# A two-helix minibinder against a YafQ family toxin

The starting design is a 75-residue minibinder, two helices joined by a loop, modelled against a type II toxin-antitoxin system YafQ family toxin from Lactobacillaceae. All structures and binding effects here are computed predictions, not laboratory measurements.

Target sequence: MRYQVKISKGFWESAKKLKQKYTNEEFSDIIEEIRESIILLANDGRLPEEYQDHILRRSPYLNHHEYHLYDDDVLVIYVRNENHLYLRFVEVTDHATLNKNSN

Starting design: RRRRRRRRSSSRALRRRLLEMLAQYYEIALEQIEDIKSDPDLSPEERREAYEFVDELFVGAFEELAAAIAAEEAQ

The predicted pose of the binder on its target:
């Protein structure tokens, strides 16, 4: 893999909260999409256009990347370090939670 | 230019790709487990929850890929 993967404590904690919003089957599908996206990023350094990966321009996630999963219901936030070749996955959330944090 | 291969050779290439994916999931999981084990700021409960998440995220995929490889070899 081109990039080393780091999963932060914030990612685990946010995944636990997200799990409460879905059935076990729905969350299993979300986990599968998260896993696939992590591997694509680690191997290629980029995601297909469908993920809508983009850089956030406002606090608290200034210069973090955000992309979309699960029919745009789920958002993943990560940072890329090109100098050390790692990806650090910071949070997995939804639009309602992210909007509360931004204001 | 791509060389032509027998059907058995195509199945071998698919098996190799699946094994490479398996190795990638395993490598990521092991790195996360070591980071969790070494993190002094995690409480015992937080550490257990983190291990469970790594298991759900990567180890479950490992079992699915291993089953896919076994199914290919049974053909």
């Amino acid at each position: 893999m081109r990039y080393q993967v780091k999963i932060s404590k914030g990612f685990w904690e946010s995944a636990k909260k997200l799990k409460q919003k879905y059935t076990n089957e729905e969350f299993s599908d979300i986990i599968e999409e998260i896993r696939e996206s992590i591997i694509l990023l680690a191997n290629d350094g980029r995601l297909p256009e469908e993920y809508q990966d983009h850089i956030l321009r406002r606090s608290p996630y200034l210069n973090h990347h955000e992309y979309h999963l699960y029919d745009d219901d789920v958002l993943v936030i990560y940072v890329r370090n090109e100098n050390h070749l790692y990806l650090r996955f910071v949070e997995v959330t939804d639009h309602a939670t992210l909007n509360k944090n931004s204001n | 230019r791509r060389r032509r291969r027998r059907r058995r050779s195509s199945s071998r290439a698919l098996r190799r790709r699946l094994l490479e994916m398996l190795a990638q999931y395993y490598e990521i999981a092991l790195e996360q487990i070591e980071d969790i084990k070494s993190d002094p700021d995690l409480s015992p409960e937080e550490r257990r929850e983190a291990y469970e998440f790594v298991d759900e995220l990567f180890v479950g995929a490992f079992e699915e890929l291993a089953a896919a490889i076994a199914a290919e070899e049974a053909q």

The binder's first helix lies along a target strand, with I28 against target M1 and V5, and Q32 hydrogen bonding to the strand's backbone. The second helix meets the target's helices: F53 rests on target F11, W12 and A15, and L57 on target I31, I34 and R35. Around these contacts, binder glutamates pair with target K9, K16, K19 and R35.

Each variant is built from and compared with the reference, the best design so far, which is initially the starting design.

## Around the target's R35 and I39

E to G at position 27, with A to M at position 61: predicted binding deteriorates versus the reference. Binder E27 only grazes target M1, while A61 sits against target R35. The variant cannot be placed reliably, so its contacts are unknown. Glycine may loosen the first helix, or methionine may fit poorly beside R35.

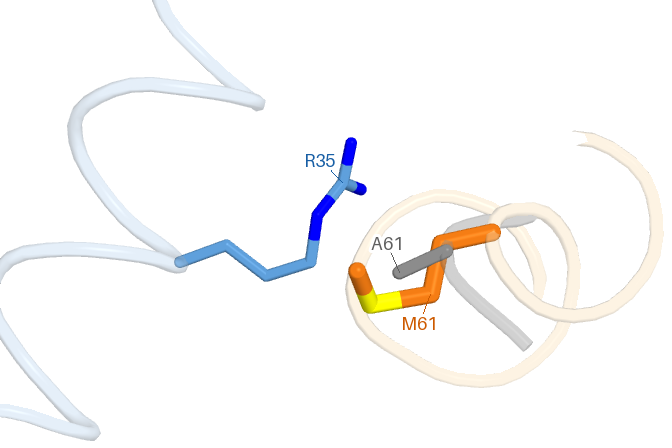
A to M at position 61 near target R35, with the old side chain gray, the new one orange and target residues blue. Each close-up shows one of several predicted models, with close polar atoms joined by dashes; a bond that most other predictions lack is treated as absent in the text.

For the variant with Y to F at position 25, E to F at position 56 and V to L at position 59, predicted affinity declines. Binder Y25, which lies on target R35 and I39, loses its hydroxyl, and position 56 gives up the charge that pairs with target K19. V59 has no lasting contact to lose. No dependable model of the complex emerges to separate these effects.

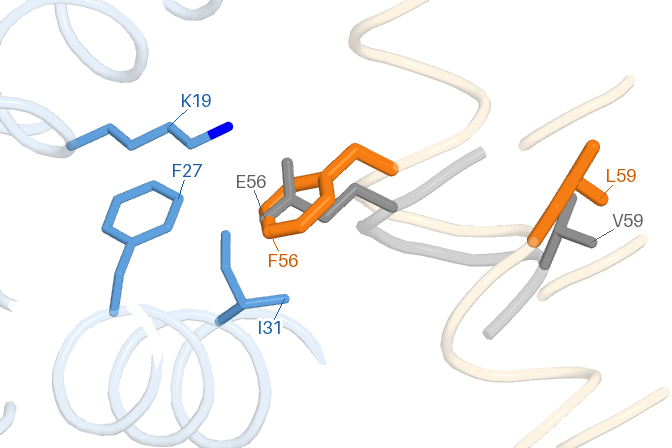
E to F at position 56 and V to L at position 59, with target K19, F27 and I31.

Let's talk about Y to K at position 25 and E to Q at position 64. The pair is predicted to hurt binding. Lysine puts a positive charge where the tyrosine meets target R35, and glutamine removes the salt bridge to that same arginine. Repulsion is plausible, though the variant's position on the target is uncertain.

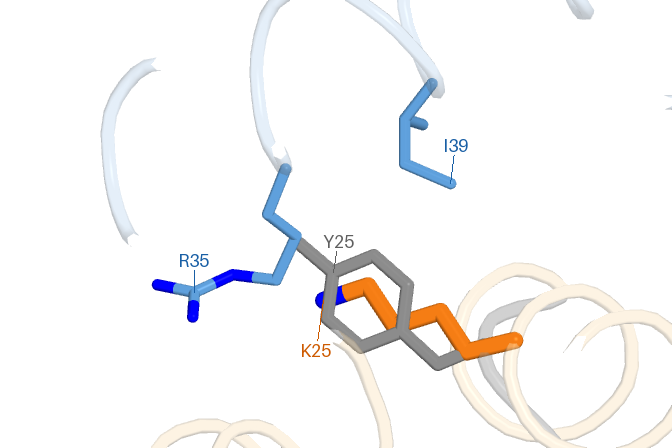
Y to K at position 25, with target R35 and I39.

Next come Y to Q at position 25, D to L at position 35 and F to Y at position 58. Predicted verdict: a large loss. Binder D35 has no consistent contact and F58 just brushes target I38, so the clearest sacrifice is Y25's ring against target R35 and I39. With no trustworthy placement, that is only a suspicion.

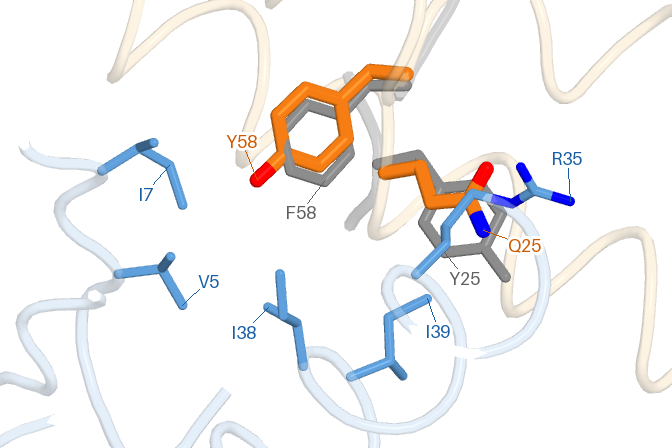
Y to Q at position 25 and F to Y at position 58, with target V5, I7, R35, I38 and I39.

## Along the target's strand and beside W12

So here's the deal with Q to M at position 32 and E to P at position 56: the variant is predicted to bind far worse. Methionine cannot reproduce the hydrogen bonds from Q32's amide to the backbone of target V5 and I7. Proline drops the salt bridge to target K19 and tends to break helices. Either could explain why the model finds no convincing fit.

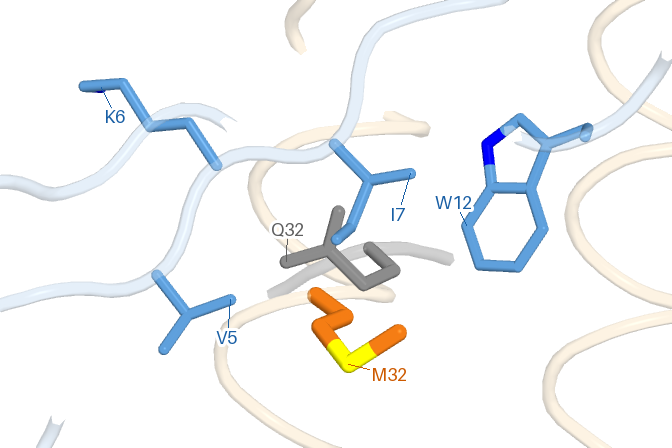
Q to M at position 32, with target V5, K6, I7 and W12.

I to V at position 28, with A to G at position 61: predicted binding improves over the reference. Valine keeps isoleucine's contacts with target M1 and V5, while glycine all but lets go of target R35. Less bulk may let the helices settle more comfortably, but the contacts show no obvious gain. Both changes carry forward.

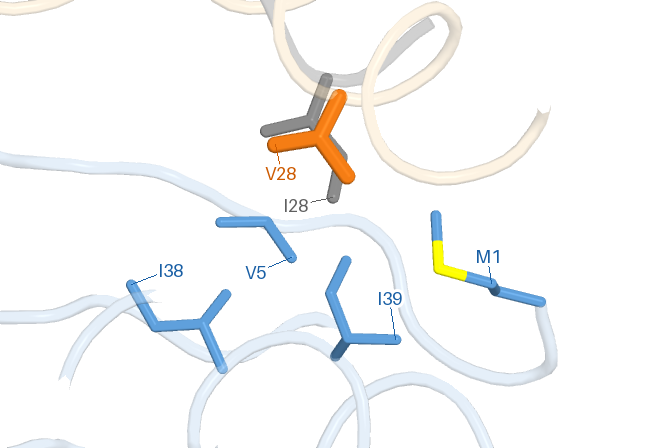
I to V at position 28, with target M1, V5, I38 and I39.

For the variant with Q to N at position 32 and A to G at position 50, predicted affinity improves. The shorter amide still hydrogen bonds to the backbone of target V5 and I7, and glycine leaves only a faint contact with target W12. Binder F53 now reaches target I7, although Q24 slips off target I39 and E27 off target M1. The trimming may let F53 seat more deeply. This variant becomes the reference.

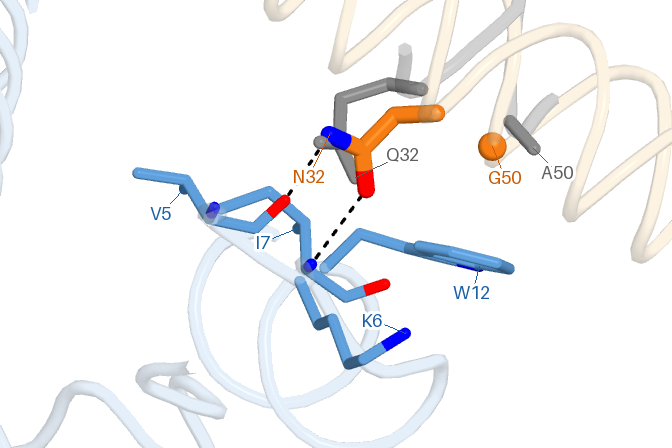
Q to N at position 32 and A to G at position 50, with target V5, K6, I7 and W12.

## The second helix and the edges of the interface

Let's talk about E to D at position 56 and G to A at position 60. They leave predicted binding about the same, so the reference stays. Binder E56 by now rests on target I31 and hydrogen bonds to target R35 through the backbone. Aspartate keeps that bond, but both it and L57 lose I31. Alanine gives up glycine's marginal touch on R35. These lost contacts appear to matter little here.

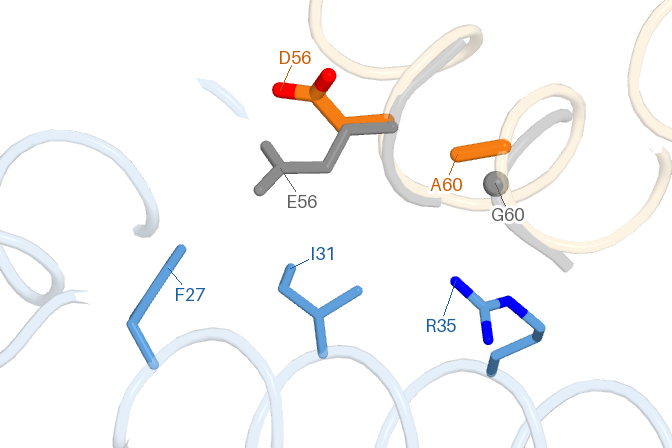
E to D at position 56 and G to A at position 60, with target F27, I31 and R35.

Next come D to L at position 35, G to A at position 61 and E to L at position 64. Predicted verdict: neutral, and none is kept. Binder L35 gains contact with target K6, and A61 with target R35. Position 64 loses its salt bridge to R35 but also escapes the like charge of target E32. Elsewhere, the first helix regains target M1 and I39 contacts through E27 and Q24, while the second loses its E56 backbone bond and F58's contact with target I7. Gains and losses may cancel.

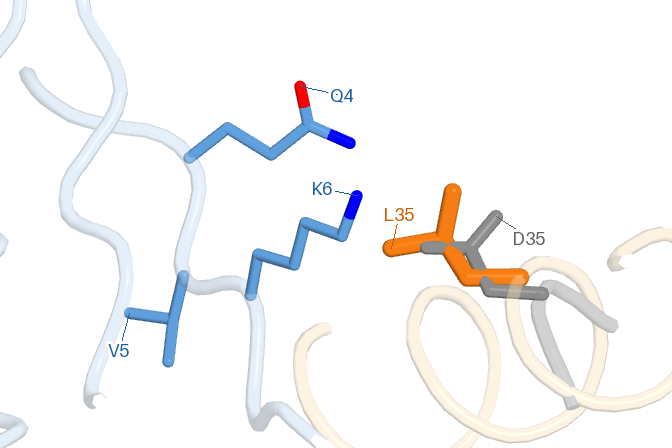
D to L at position 35, with target Q4, V5 and K6.

So here's the deal with Q to M at position 24, L to Q at position 42 and E to D at position 49: the variant is predicted to bind worse. Methionine adds contact with target I39 but cannot keep Q24's hydrogen bond to target N43. In the binder's loop, glutamine holds target W12 but loses target K9. Aspartate preserves the salt bridge to target K16, which makes the other two changes the likelier causes.

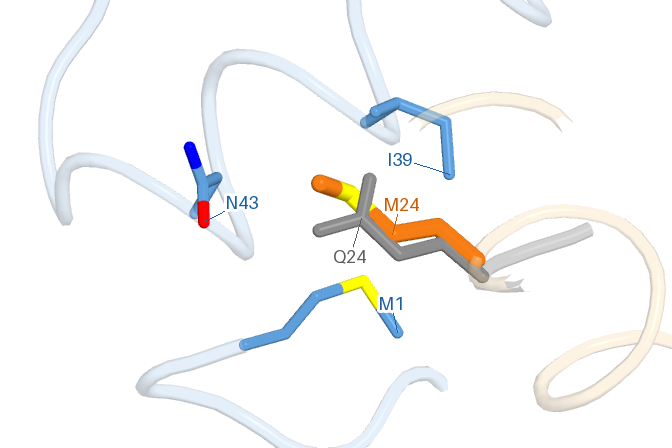
Q to M at position 24, with target M1, I39 and N43.

## The hydrophobic center and its neighbors

L to A at position 42, with F to I at position 58: predicted binding deteriorates sharply versus the reference. Binder L42 covers target K9 and W12, and F58 at this stage spans target I7, R35 and I38. Both replacements are smaller and could leave gaps, although the model cannot settle on an arrangement that would show them.

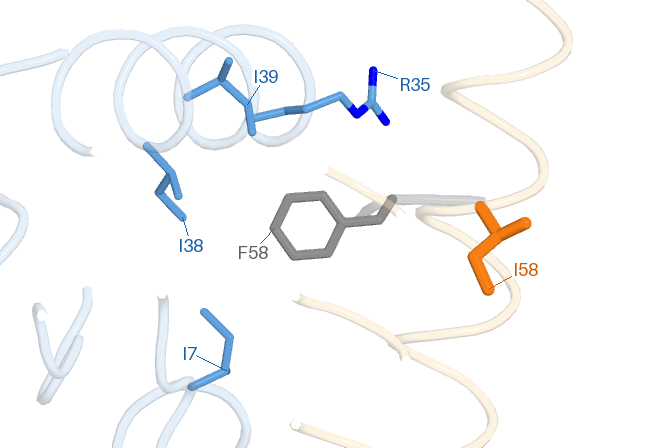
F to I at position 58, with the variant laid onto the earlier design's pose beside target I7, R35, I38 and I39.

For the variant with G to Q at position 50 and F to H at position 53, predicted affinity declines steeply. Binder F53 nestles among target I7, F11, W12, A15 and I31, and the smaller, more polar histidine retains only W12. Glutamine merely skims target K9 and W12, while binder I36 and L42 both lose W12. A poorly filled pocket, crowding at position 50, or both may unsettle this patch.

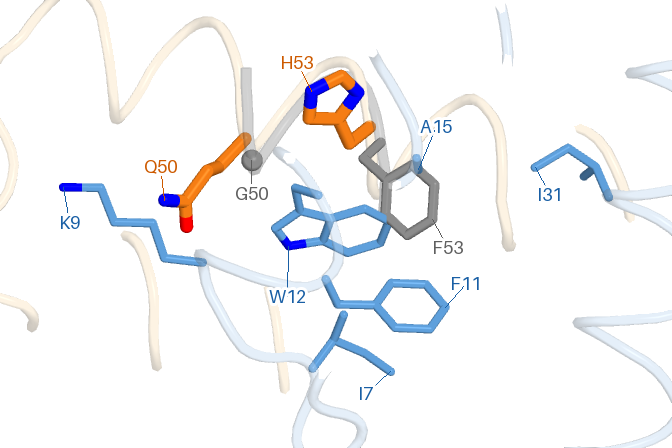
F to H at position 53 and G to Q at position 50, with target I7, K9, F11, W12, A15 and I31.

Let's talk about Y to K at position 25 and E to Y at position 64. They are predicted to hurt binding badly. Lysine loses target I39 and lies against the like charge of target R35. Binder Y64 finds no stable partner, and E56 leaves target I31. Since the earlier leucine at 64 also removes the salt bridge, with no net cost to that variant, suspicion falls mainly on position 25.

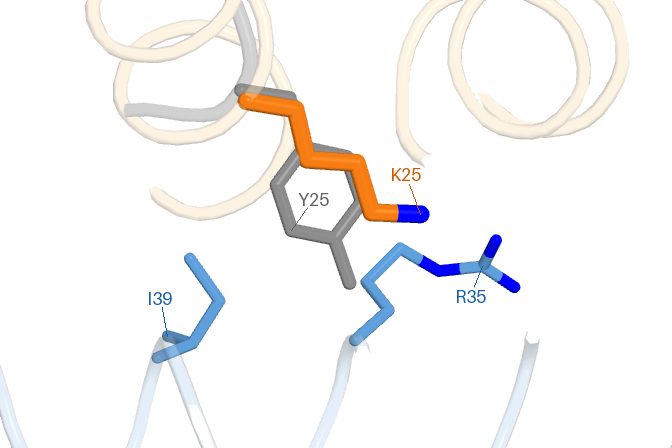
Y to K at position 25, with target R35 and I39.

Next come E to Q at position 49 and F to Y at position 53. Predicted verdict: a large loss. Glutamine forfeits the salt bridge to target K16 and scarcely reaches target E13. Tyrosine keeps target I7 and W12 but loses F11, A15 and I31, and binder L42 also drifts off W12. The hydroxyl probably suits this oily pocket poorly, though the missing charge may share the blame.

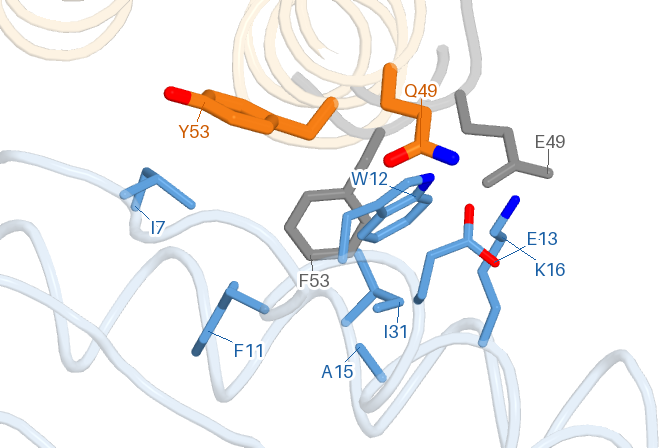
F to Y at position 53 and E to Q at position 49, with target I7, F11, W12, E13, A15, K16 and I31.

## Facing the target's I31 and R35

So here's the deal with E to L at position 56, G to Q at position 61 and E to R at position 64: the variant is predicted to bind better. Leucine keeps the backbone bond to target R35 and offers target I31 a nonpolar partner. Glutamine lies against R35. Binder R64 makes no persistent contact, shedding both the salt bridge and the repulsion from target E32. Binder F58 trades target I7 and I38 for I39, and E27 regains target M1. Better-matched surfaces may explain the gain, but no single change can claim it. All three carry forward.

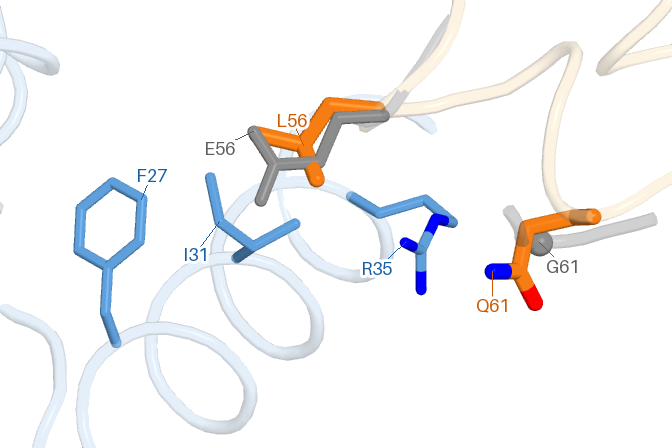
E to L at position 56 and G to Q at position 61, with target F27, I31 and R35.

V to L at position 28, L to M at position 57 and Q to M at position 61: predicted binding falls far below the reference. Each new residue keeps its predecessor's partners, and M57 even adds target I31, so their own contacts do not explain the drop. Elsewhere, binder F58 leaves target R35 and I39 for I7, and R64 comes close to R35's positive charge, suggesting an unfavorable shift.

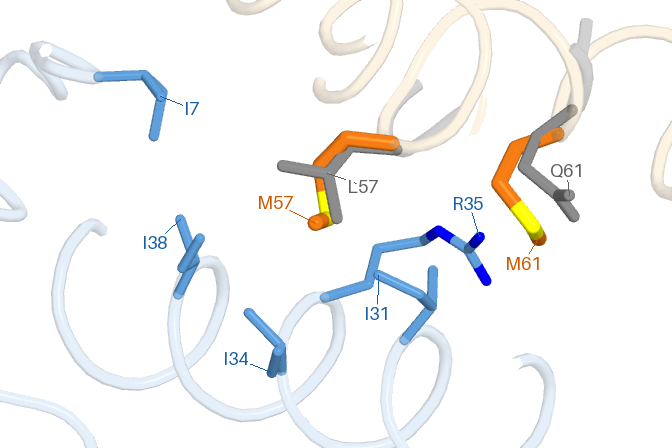
L to M at position 57 and Q to M at position 61, with target I7, I31, I34, R35 and I38.

## What this target wants from a binder

The best design differs from the start by V28, N32, G50, L56, Q61 and R64. It is predicted to bind far better, with a confidently modelled interface.

Final design: RRRRRRRRSSSRALRRRLLEMLAQYYEVALENIEDIKSDPDLSPEERREGYEFVDLLFVGQFERLAAAIAAEEAQ

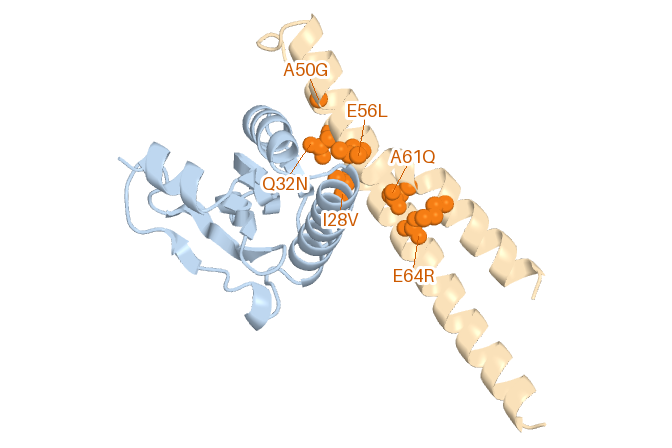
The final complex, with the target pale blue, the binder pale orange and side chains that differ from the start as orange spheres.

Because the changes come in groups, each preference is an inference. The predictions favor a hydrophobic center: binder F53 against target I7, F11, W12 and A15, with I36 and L42 also on W12. Along the target's other contacted helix, they favor leucines at 56 and 57 against I31 and I34, and the rings of Y25 and F58 against R35 and I39.

At the target's strand, they favor a compact valine at binder position 28 and an amide at 32 that can hydrogen bond to the backbone. Position 50 does best small, and glutamine suits 61. At the rim, the favored design keeps Q24 bonded to target N43, and E46 and E49 paired with target K9 and K16. The salt bridge from position 64 appears dispensable.

The predictions argue against polar rings at 53, replacing the tyrosine at 25 (especially with a positive charge), and shrinking 42 or 58. Proline at 56 and methionine at 32 or 61 also appear only in variants predicted to bind worse.